# Substitutions in a nanobody against holo-[acyl-carrier-protein] synthase

The target is holo-[acyl-carrier-protein] synthase from the PVC group of bacteria.

Target sequence: MKGRGIRGIGIDLVENDRMEAVIERWGARFKDKVFSPAEQAYCDSKGFPAQHYAGRFAIKEAVTKALGTGMGPLVAWRDIEVERDENTGAPSVRLSPRVRRMIGSGEILVSLSHTRRYAVAQALWIAPASRQRGGSRN

Starting nanobody, numbered sequentially along the chain: EVQLVESGGGLVQPGGSLRLSCVGSGRTSFILYTGWYRQAPGQEPEFLARIVFDGSTNYADSVKGRFTISRDLAKSTVYLQMDYLKPEDTAVYYCNAFSLVEPGEAWGQGTQVTVSS

Predicted structure:
């Protein structure tokens, strides 16, 4: 983040048991609206799928808060795909082309933590690096 | 916390129309559904309509064909279009919402609808 400003921050907290109840009640109707097939495959492979669904949900909410849009016509649930770094296990997001256009060369950084009861996620929107051509600081 | 404010109620003649609005604010999260209920004095609350997060709708038989629920996600608003109103539609109308983040349902304060000559 050298020479780059923070454009926004978001945080979200989700109860794992509420996520479990929602998935039980609504099933594929809910899962398909919010999560990609890849995200579902990952979460469903875990011993407590609801915890991992809650984590991805919290990340998506936190991202929309960092962008200042909330979920809606500008940013939909499927515009944000949560990925896992193979080497570190750390979460990251892949943004749809339309959301990518909103932030240009900026970045979205995310972090996730959870307990038995809760998942909490944080997102930072990092501005593009300052331009060197014609810039005032170098 | 989700906060809900209803508006659009009033006095209307039989056969008339009104559009109620339910505006949400505060900490918004995934809203699983938003619905409308009404209560006349001395009566139990009556379910009218619900819009679910995937856009699907459910209606009570008593209002099916006359009432239409819809939403504008950009404005965080859910509408109840009420057509061909009858005197028996007179009641206080409440919206509610159920979200993933907050325990229980959030309720508005209600808006009065009176259908009278």
């Amino acid at each position: 983040m050298k020479g780059r400003g923070i454009r926004g921050i978001g945080i979200d907290l989700v109860e794992n048991d509420r996520m479990e109840a929602v998935i039980e009640r609504w099933g594929a109707r809910f899962k398909d609206k919010v999560f990609s097939p890849a995200e579902q495959a990952y979460c469903d492979s875990k011993g407590f799928p609801a915890q991992h669904y809650a984590g991805r949900f919290a990340i998506k909410e936190a991202v929309t808060k960092a962008l200042g849009t909330g979920m809606g016509p500008l940013v939909a649930w499927r515009d944000i795909e949560v990925e896992r770094d193979e080497n570190t296990g750390a979460p990251s997001v892949r943004l749809s082309p339309r959301v990518r256009r909103m932030i240009g060369s900026g970045e979205i950084l995310v972090s996730l933590s959870h307990t038995r009861r809760y998942a909490v996620a944080q997102a930072l929107w990092i501005a593009p690096a300052s331009r060197q051509r014609g810039g005032s600081r170098n | 916390e989700v906060q809900l404010v209803e508006s659009g109620g009033g006095l209307v003649q039989p056969g008339g129309s009104l559009r109620l609005s339910c505006v949400g604010s505060g900490r918004t999260s995934f809203i699983l559904y938003t619905g409308w209920y009404r209560q006349a004095p001395g009566q139990e609350p009556e379910f009218l309509a619900r819009i679910v997060f995937d856009g699907s709708t459910n209606y009570a038989d008593s209002v099916k064909g006359r009432f239409t629920i819809s939403r504008d996600l950009a404005k965080s608003t859910v509408y109840l279009q009420m057509d061909y109103l009858k005197p028996e539609d007179t009641a206080v109308y409440y919206c509610n919402a159920f979200s993933l983040v907050e325990p229980g349902e959030a309720w508005g304060q209600g808006t009065q609808v009176t259908v009278s000559s």

All structures and binding outcomes here are computational predictions, and none has been measured.

## G55D

Gly55, in the binder's CDR2, has no lasting contact with the target. On a first look at the prediction, G55D seems to help binding, and this variant becomes the parent, the design on which the next substitution is made.

Asp55 finds no steady partner either, so the contacts do not explain the gain.

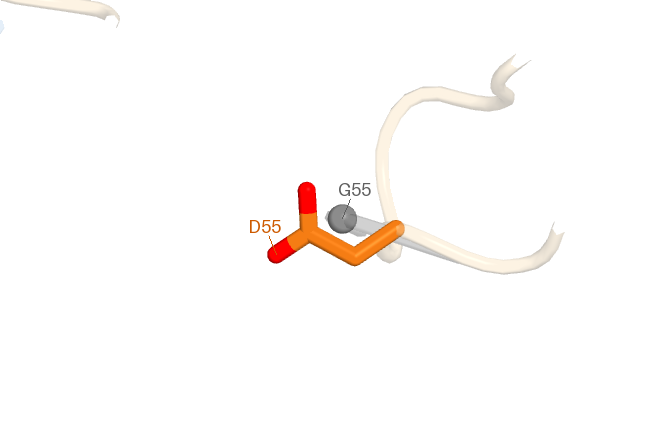
G55D, with the old residue in gray and the new in orange; target residues, blue in these close-ups, are too distant here to be drawn. In every panel, a dashed line is a polar contact in that particular model; the discussion ignores those that don't recur across predictions.

## V52W

Binder Val52, also in CDR2, rests against target Trp26. When V52W is evaluated, predicted binding drops sharply, and the parent keeps valine.

The variant cannot be placed reliably on the target. A plausible inference is that the spot beside Trp26 suits the compact shape of valine and cannot take an indole ring.

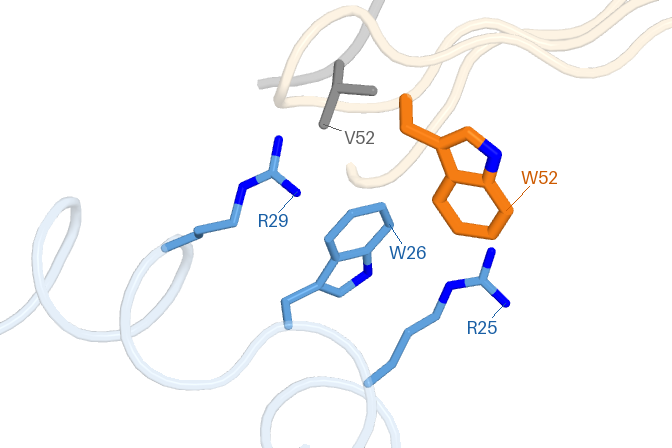
V52W, shown with target Arg25, Trp26 and Arg29.

## V101R and G104D

In the binder's CDR3, Val101 only grazes target Leu13, Val14, Arg18 and Phe57, while Gly104 makes no persistent contact. V101R with G104D gives a better predicted binder, and both substitutions join G55D in the parent.

Arg101 forms salt bridges with target Asp12 and Glu61 and a hydrogen bond to the backbone of target Leu13. Its long, positive side chain reaches acidic groups that valine cannot pair with. Asp104 gains no steady contact, so arginine is the likelier source of the improvement, although this variant does not separate the two.

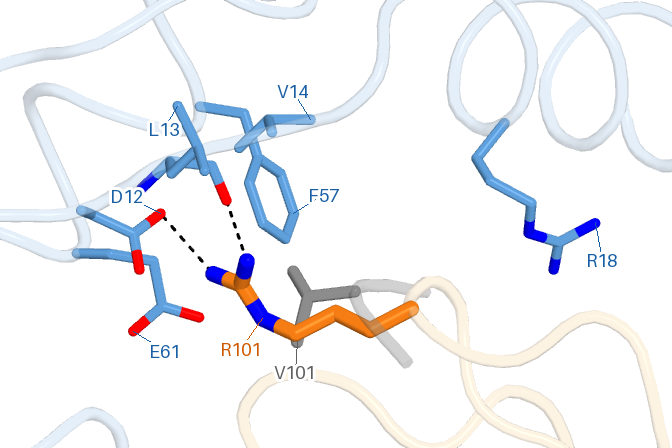
V101R among target Asp12, Leu13, Val14, Arg18, Phe57 and Glu61.

## F30Y and L32V

Both chains have a phenylalanine at position 30. The binder's Phe30, in CDR1, nestles against target Phe30, Lys33, Val34, Phe57 and Trp77, and binder Leu32 lies against target Val22 and Trp26. For this binder, F30Y with L32V is predicted to hinder binding severely, so neither is kept.

No dependable bound structure emerges. Tyrosine may push a hydroxyl into largely nonpolar surroundings, valine may be too short to reach leucine's partners, or both may contribute.

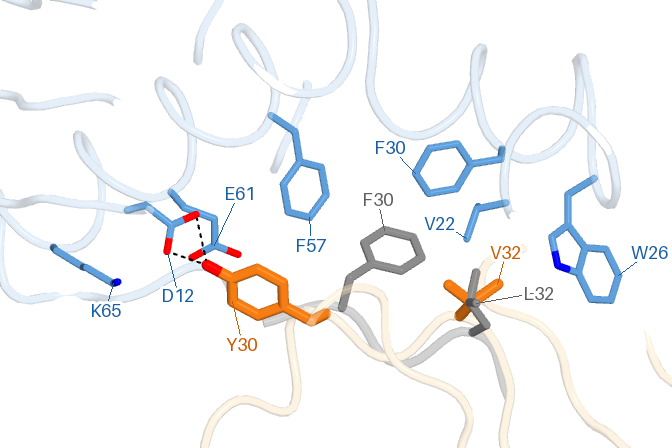
F30Y and L32V, with target residues including Val22, Trp26, Phe30, Phe57 and Glu61.

## D54A

Asp54, in the binder's CDR2, forms a salt bridge with target Arg29. If D54A is made, binding is expected to be far poorer, and the parent retains aspartate.

The model no longer settles on a convincing complex. Alanine removes the carboxylate, which suggests that the charge pair helps hold CDR2 against the target.

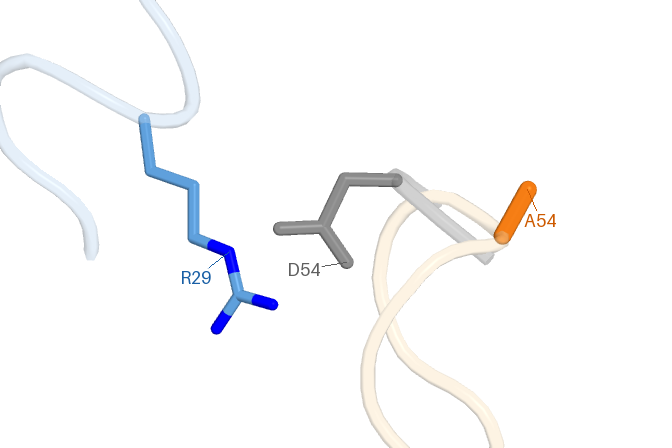
D54A beside target Arg29.

## S29A and F30L

In the parent's CDR1, Ser29 lightly brushes target Glu61, and its neighbor Phe30 occupies the hydrophobic patch around target Phe30, Val34, Phe57 and Trp77. At a glance, S29A with F30L seems to hurt predicted binding badly, and the pair is dropped.

Ala29 meets target Met71. Leu30 touches target Phe57, Glu61 and Trp77 but no longer reaches target Phe30, Lys33 or Val34. The effects spread: target Phe30 loses binder Leu100 and picks up binder Leu32, while binder Arg101 ends up near the like charge of target Lys65. Leucine probably fills the patch less well than a ring does, though S29A may share the blame.

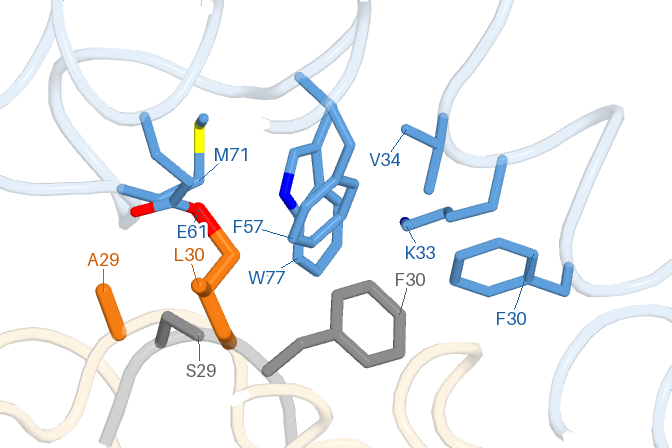
S29A and F30L, with target Phe30, Lys33, Val34, Phe57, Glu61, Met71 and Trp77.

## F30H

Here binder Phe30, the ring seated in that hydrophobic patch, is changed alone. Evaluating F30H gives much weaker computed binding, so the parent stands.

His30 hydrogen-bonds to target Asp12 and lies against target Phe57 and Glu61, giving up the rest of the patch. Binder Phe98 gains contact with target Arg18, but binder Leu100 leaves target Phe30 and binder Arg101 loses its salt bridge to target Glu61. The smaller, polar ring apparently favors polar neighbors, and its hydrogen bond does not seem to repay the lost packing.

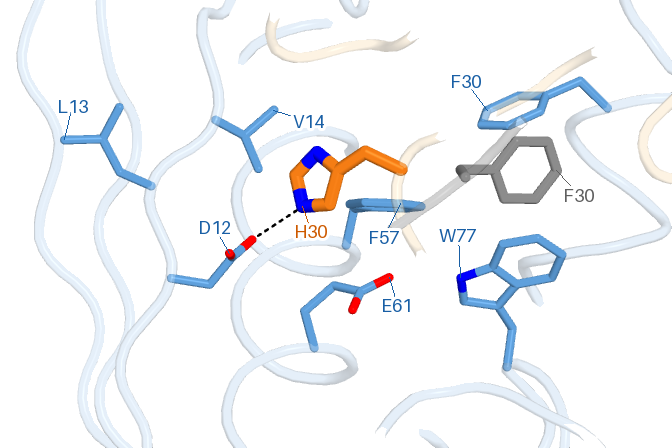
F30H, with target residues including Asp12, Phe30, Phe57, Glu61 and Trp77.

## F30I

This substitution replaces binder Phe30, which spans the patch from target Phe30 to Trp77, with a branched aliphatic side chain. F30I makes a far worse predicted binder and is not carried forward.

Ile30 keeps only target Phe57. Binder Leu100 trades target Phe30 for Arg18, while binder Ser29 and Leu32 gain target Met71 and Phe30, respectively. Hydrophobicity alone appears insufficient. Taken together, the variants at position 30 point to a need for a large, flat, wholly nonpolar side chain.

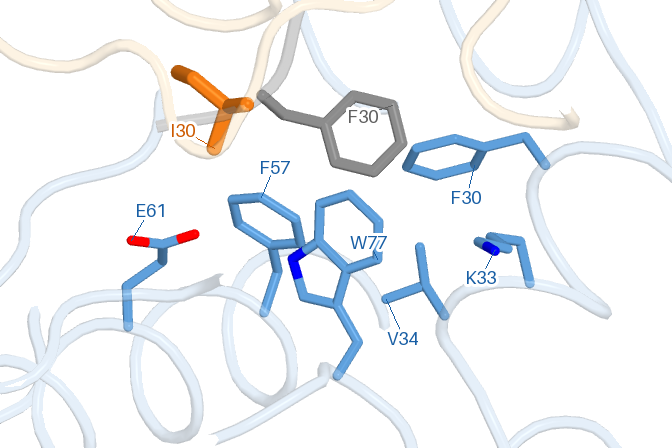
F30I, with target Phe30, Lys33, Val34, Phe57, Glu61 and Trp77.

## F53Y

Phe53, in the binder's CDR2, sits against target Trp26, Arg29, Phe30 and Lys33. In this nanobody, F53Y greatly hinders modelled binding, and phenylalanine stays.

There is no trustworthy complex to inspect. Since tyrosine adds only a hydroxyl, the likely problem is that this group lacks room or a hydrogen-bonding partner.

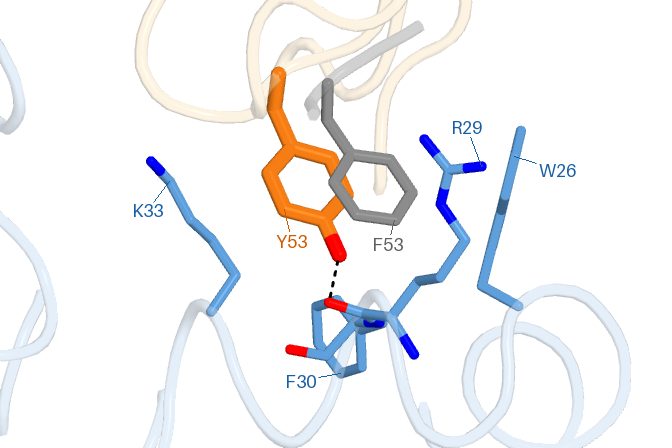
F53Y next to target Trp26, Arg29, Phe30 and Lys33.

## V52P

This variant returns to binder Val52 and its contact with target Trp26. With V52P in place, predicted binding is much poorer, and the parent is unchanged.

The bound position becomes uncertain. Proline is close to valine in size, but it restricts the backbone and removes an amide hydrogen, which may distort CDR2. Alongside V52W, this suggests that both side-chain shape and backbone geometry matter here.

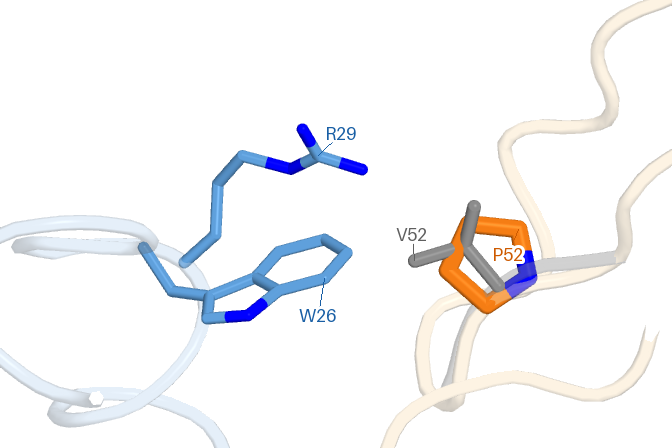
V52P near target Trp26 and Arg29.

## L32V and R101P

Binder Leu32 contacts target Val22 and Trp26, while binder Arg101 engages target Asp12, Glu61 and the Leu13 backbone. A quick reading of the prediction suggests that L32V with R101P hurts binding heavily, so both are set aside.

No reliable placement is found. Proline cannot supply arginine's salt bridges and may also bend CDR3. L32V has now appeared in two unfavorable pairs, but its own effect remains unknown.

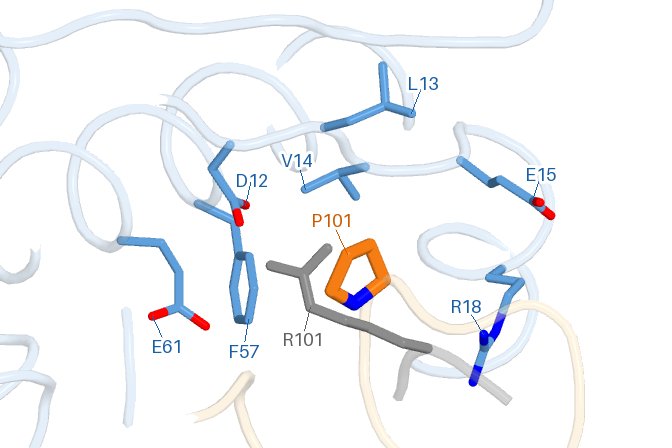
R101P, with target residues including Asp12, Leu13, Arg18 and Glu61.

## L32I

Binder Leu32, lying against target Val22 and Trp26, is exchanged for its isomer. On evaluation, L32I neither clearly helps nor hurts predicted binding, and the parent keeps leucine.

Ile32 touches the same target residues. This site seems to tolerate different branching when size and hydrophobicity are preserved.

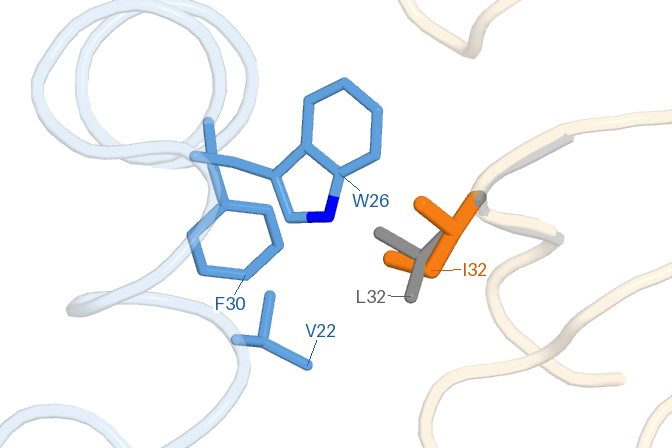
L32I, with target Val22, Trp26 and Phe30.

## F98Q

Phe98, in the binder's CDR3, makes only glancing contact with target Arg18 and Arg25. F98Q yields a better binder in the model and is added to the parent.

Gln98 touches those arginines just as lightly, so the contacts offer no clear explanation. A flexible, polar amide may simply suit this charged edge better than a poorly buried aromatic ring.

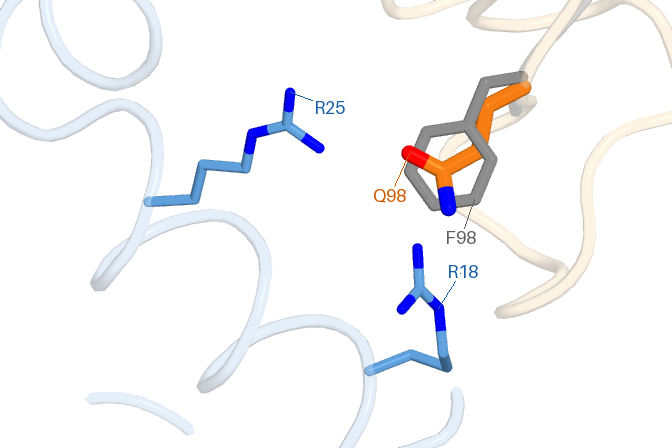
F98Q beside target Arg18 and Arg25.

## R101D and E102G

Binder Arg101 pairs with target Asp12 and Glu61, and binder Glu102 has a backbone hydrogen bond with target Arg18. For this parent, R101D with E102G is expected to hinder binding greatly, and neither is adopted.

The nanobody docks differently, with Asp101 forming a salt bridge to target Arg29 and Gly102 a backbone hydrogen bond with target Lys33. Repulsion between aspartate and the target's acidic residues could drive the move, although the added flexibility of glycine may contribute.

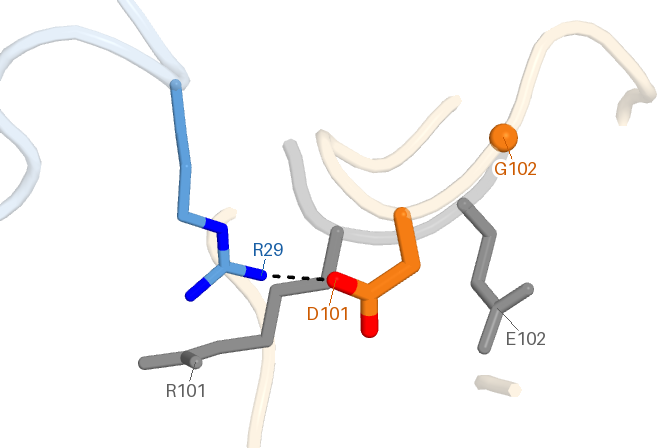
R101D and E102G near target Arg29, with the parent superimposed on the new pose.

## R101E

This substitution alone reverses the charge of binder Arg101, the partner of target Asp12, Glu61 and the Leu13 backbone. If R101E is made, binding is predicted to be far poorer, so arginine remains.

The nanobody shifts, and Glu101 comes to rest on target Arg29. Binder Ser29 loses its hydrogen bond to target Glu61, and binder Phe30 loses contact with target Lys33. All the variants at position 101 are consistent with an acidic site that prefers a positive partner.

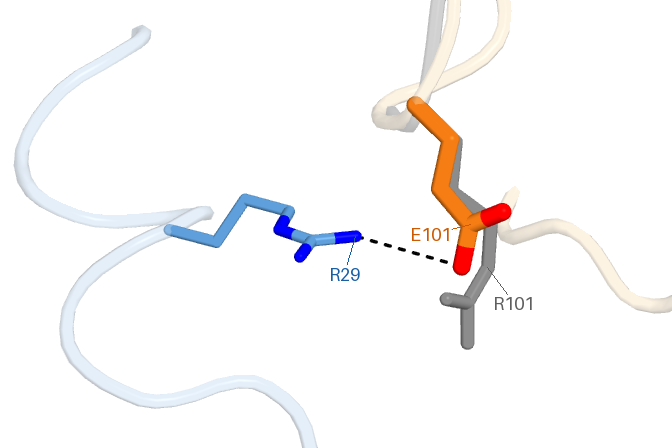
R101E near target Arg29, with the parent overlaid on the new pose.

## The resulting design

The best design carries G55D, F98Q, V101R and G104D. Its predicted binding is far better than that of the starting nanobody, and its interface is modelled with confidence.

Final sequence: EVQLVESGGGLVQPGGSLRLSCVGSGRTSFILYTGWYRQAPGQEPEFLARIVFDDSTNYADSVKGRFTISRDLAKSTVYLQMDYLKPEDTAVYYCNAQSLREPDEAWGQGTQVTVSS

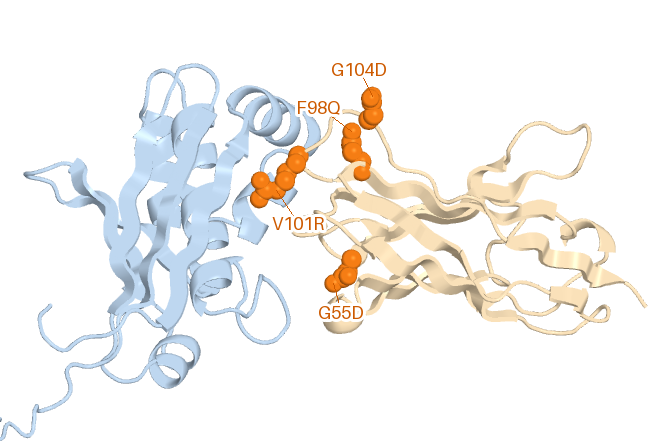
The whole final complex, with the target pale blue, the binder pale orange and the side chains changed by G55D, F98Q, V101R and G104D as orange spheres.

## What this target wants from a binder

The predictions favor a closely fitted hydrophobic core against the target's helices. Binder Phe30 covers the patch around target Phe30, Val34, Phe57 and Trp77, and binder Phe53 lies along target Trp26, Arg29, Phe30 and Lys33. Both positions do best with phenylalanine among the residues tried. Binder position 52 favors compact valine, and position 32 accepts leucine or isoleucine. Binder Tyr33 and Leu100 complete the core, though neither was varied.

Around this core, the predictions favor complementary charges: binder Asp54 opposite target Arg29, and binder Arg101 opposite target Asp12 and Glu61. Binder Ser29 and Ser56 add hydrogen bonds, and backbone hydrogen bonds link CDR3 to target Arg18. At the binder's periphery, Asp55 and Gln98 are favored for reasons the contacts do not reveal.

The changes to avoid in the binder, according to these predictions, are polar or aliphatic replacements for Phe30, a hydroxyl on Phe53, bulk or proline at position 52, loss of the carboxylate at 54, and a negative charge at 101.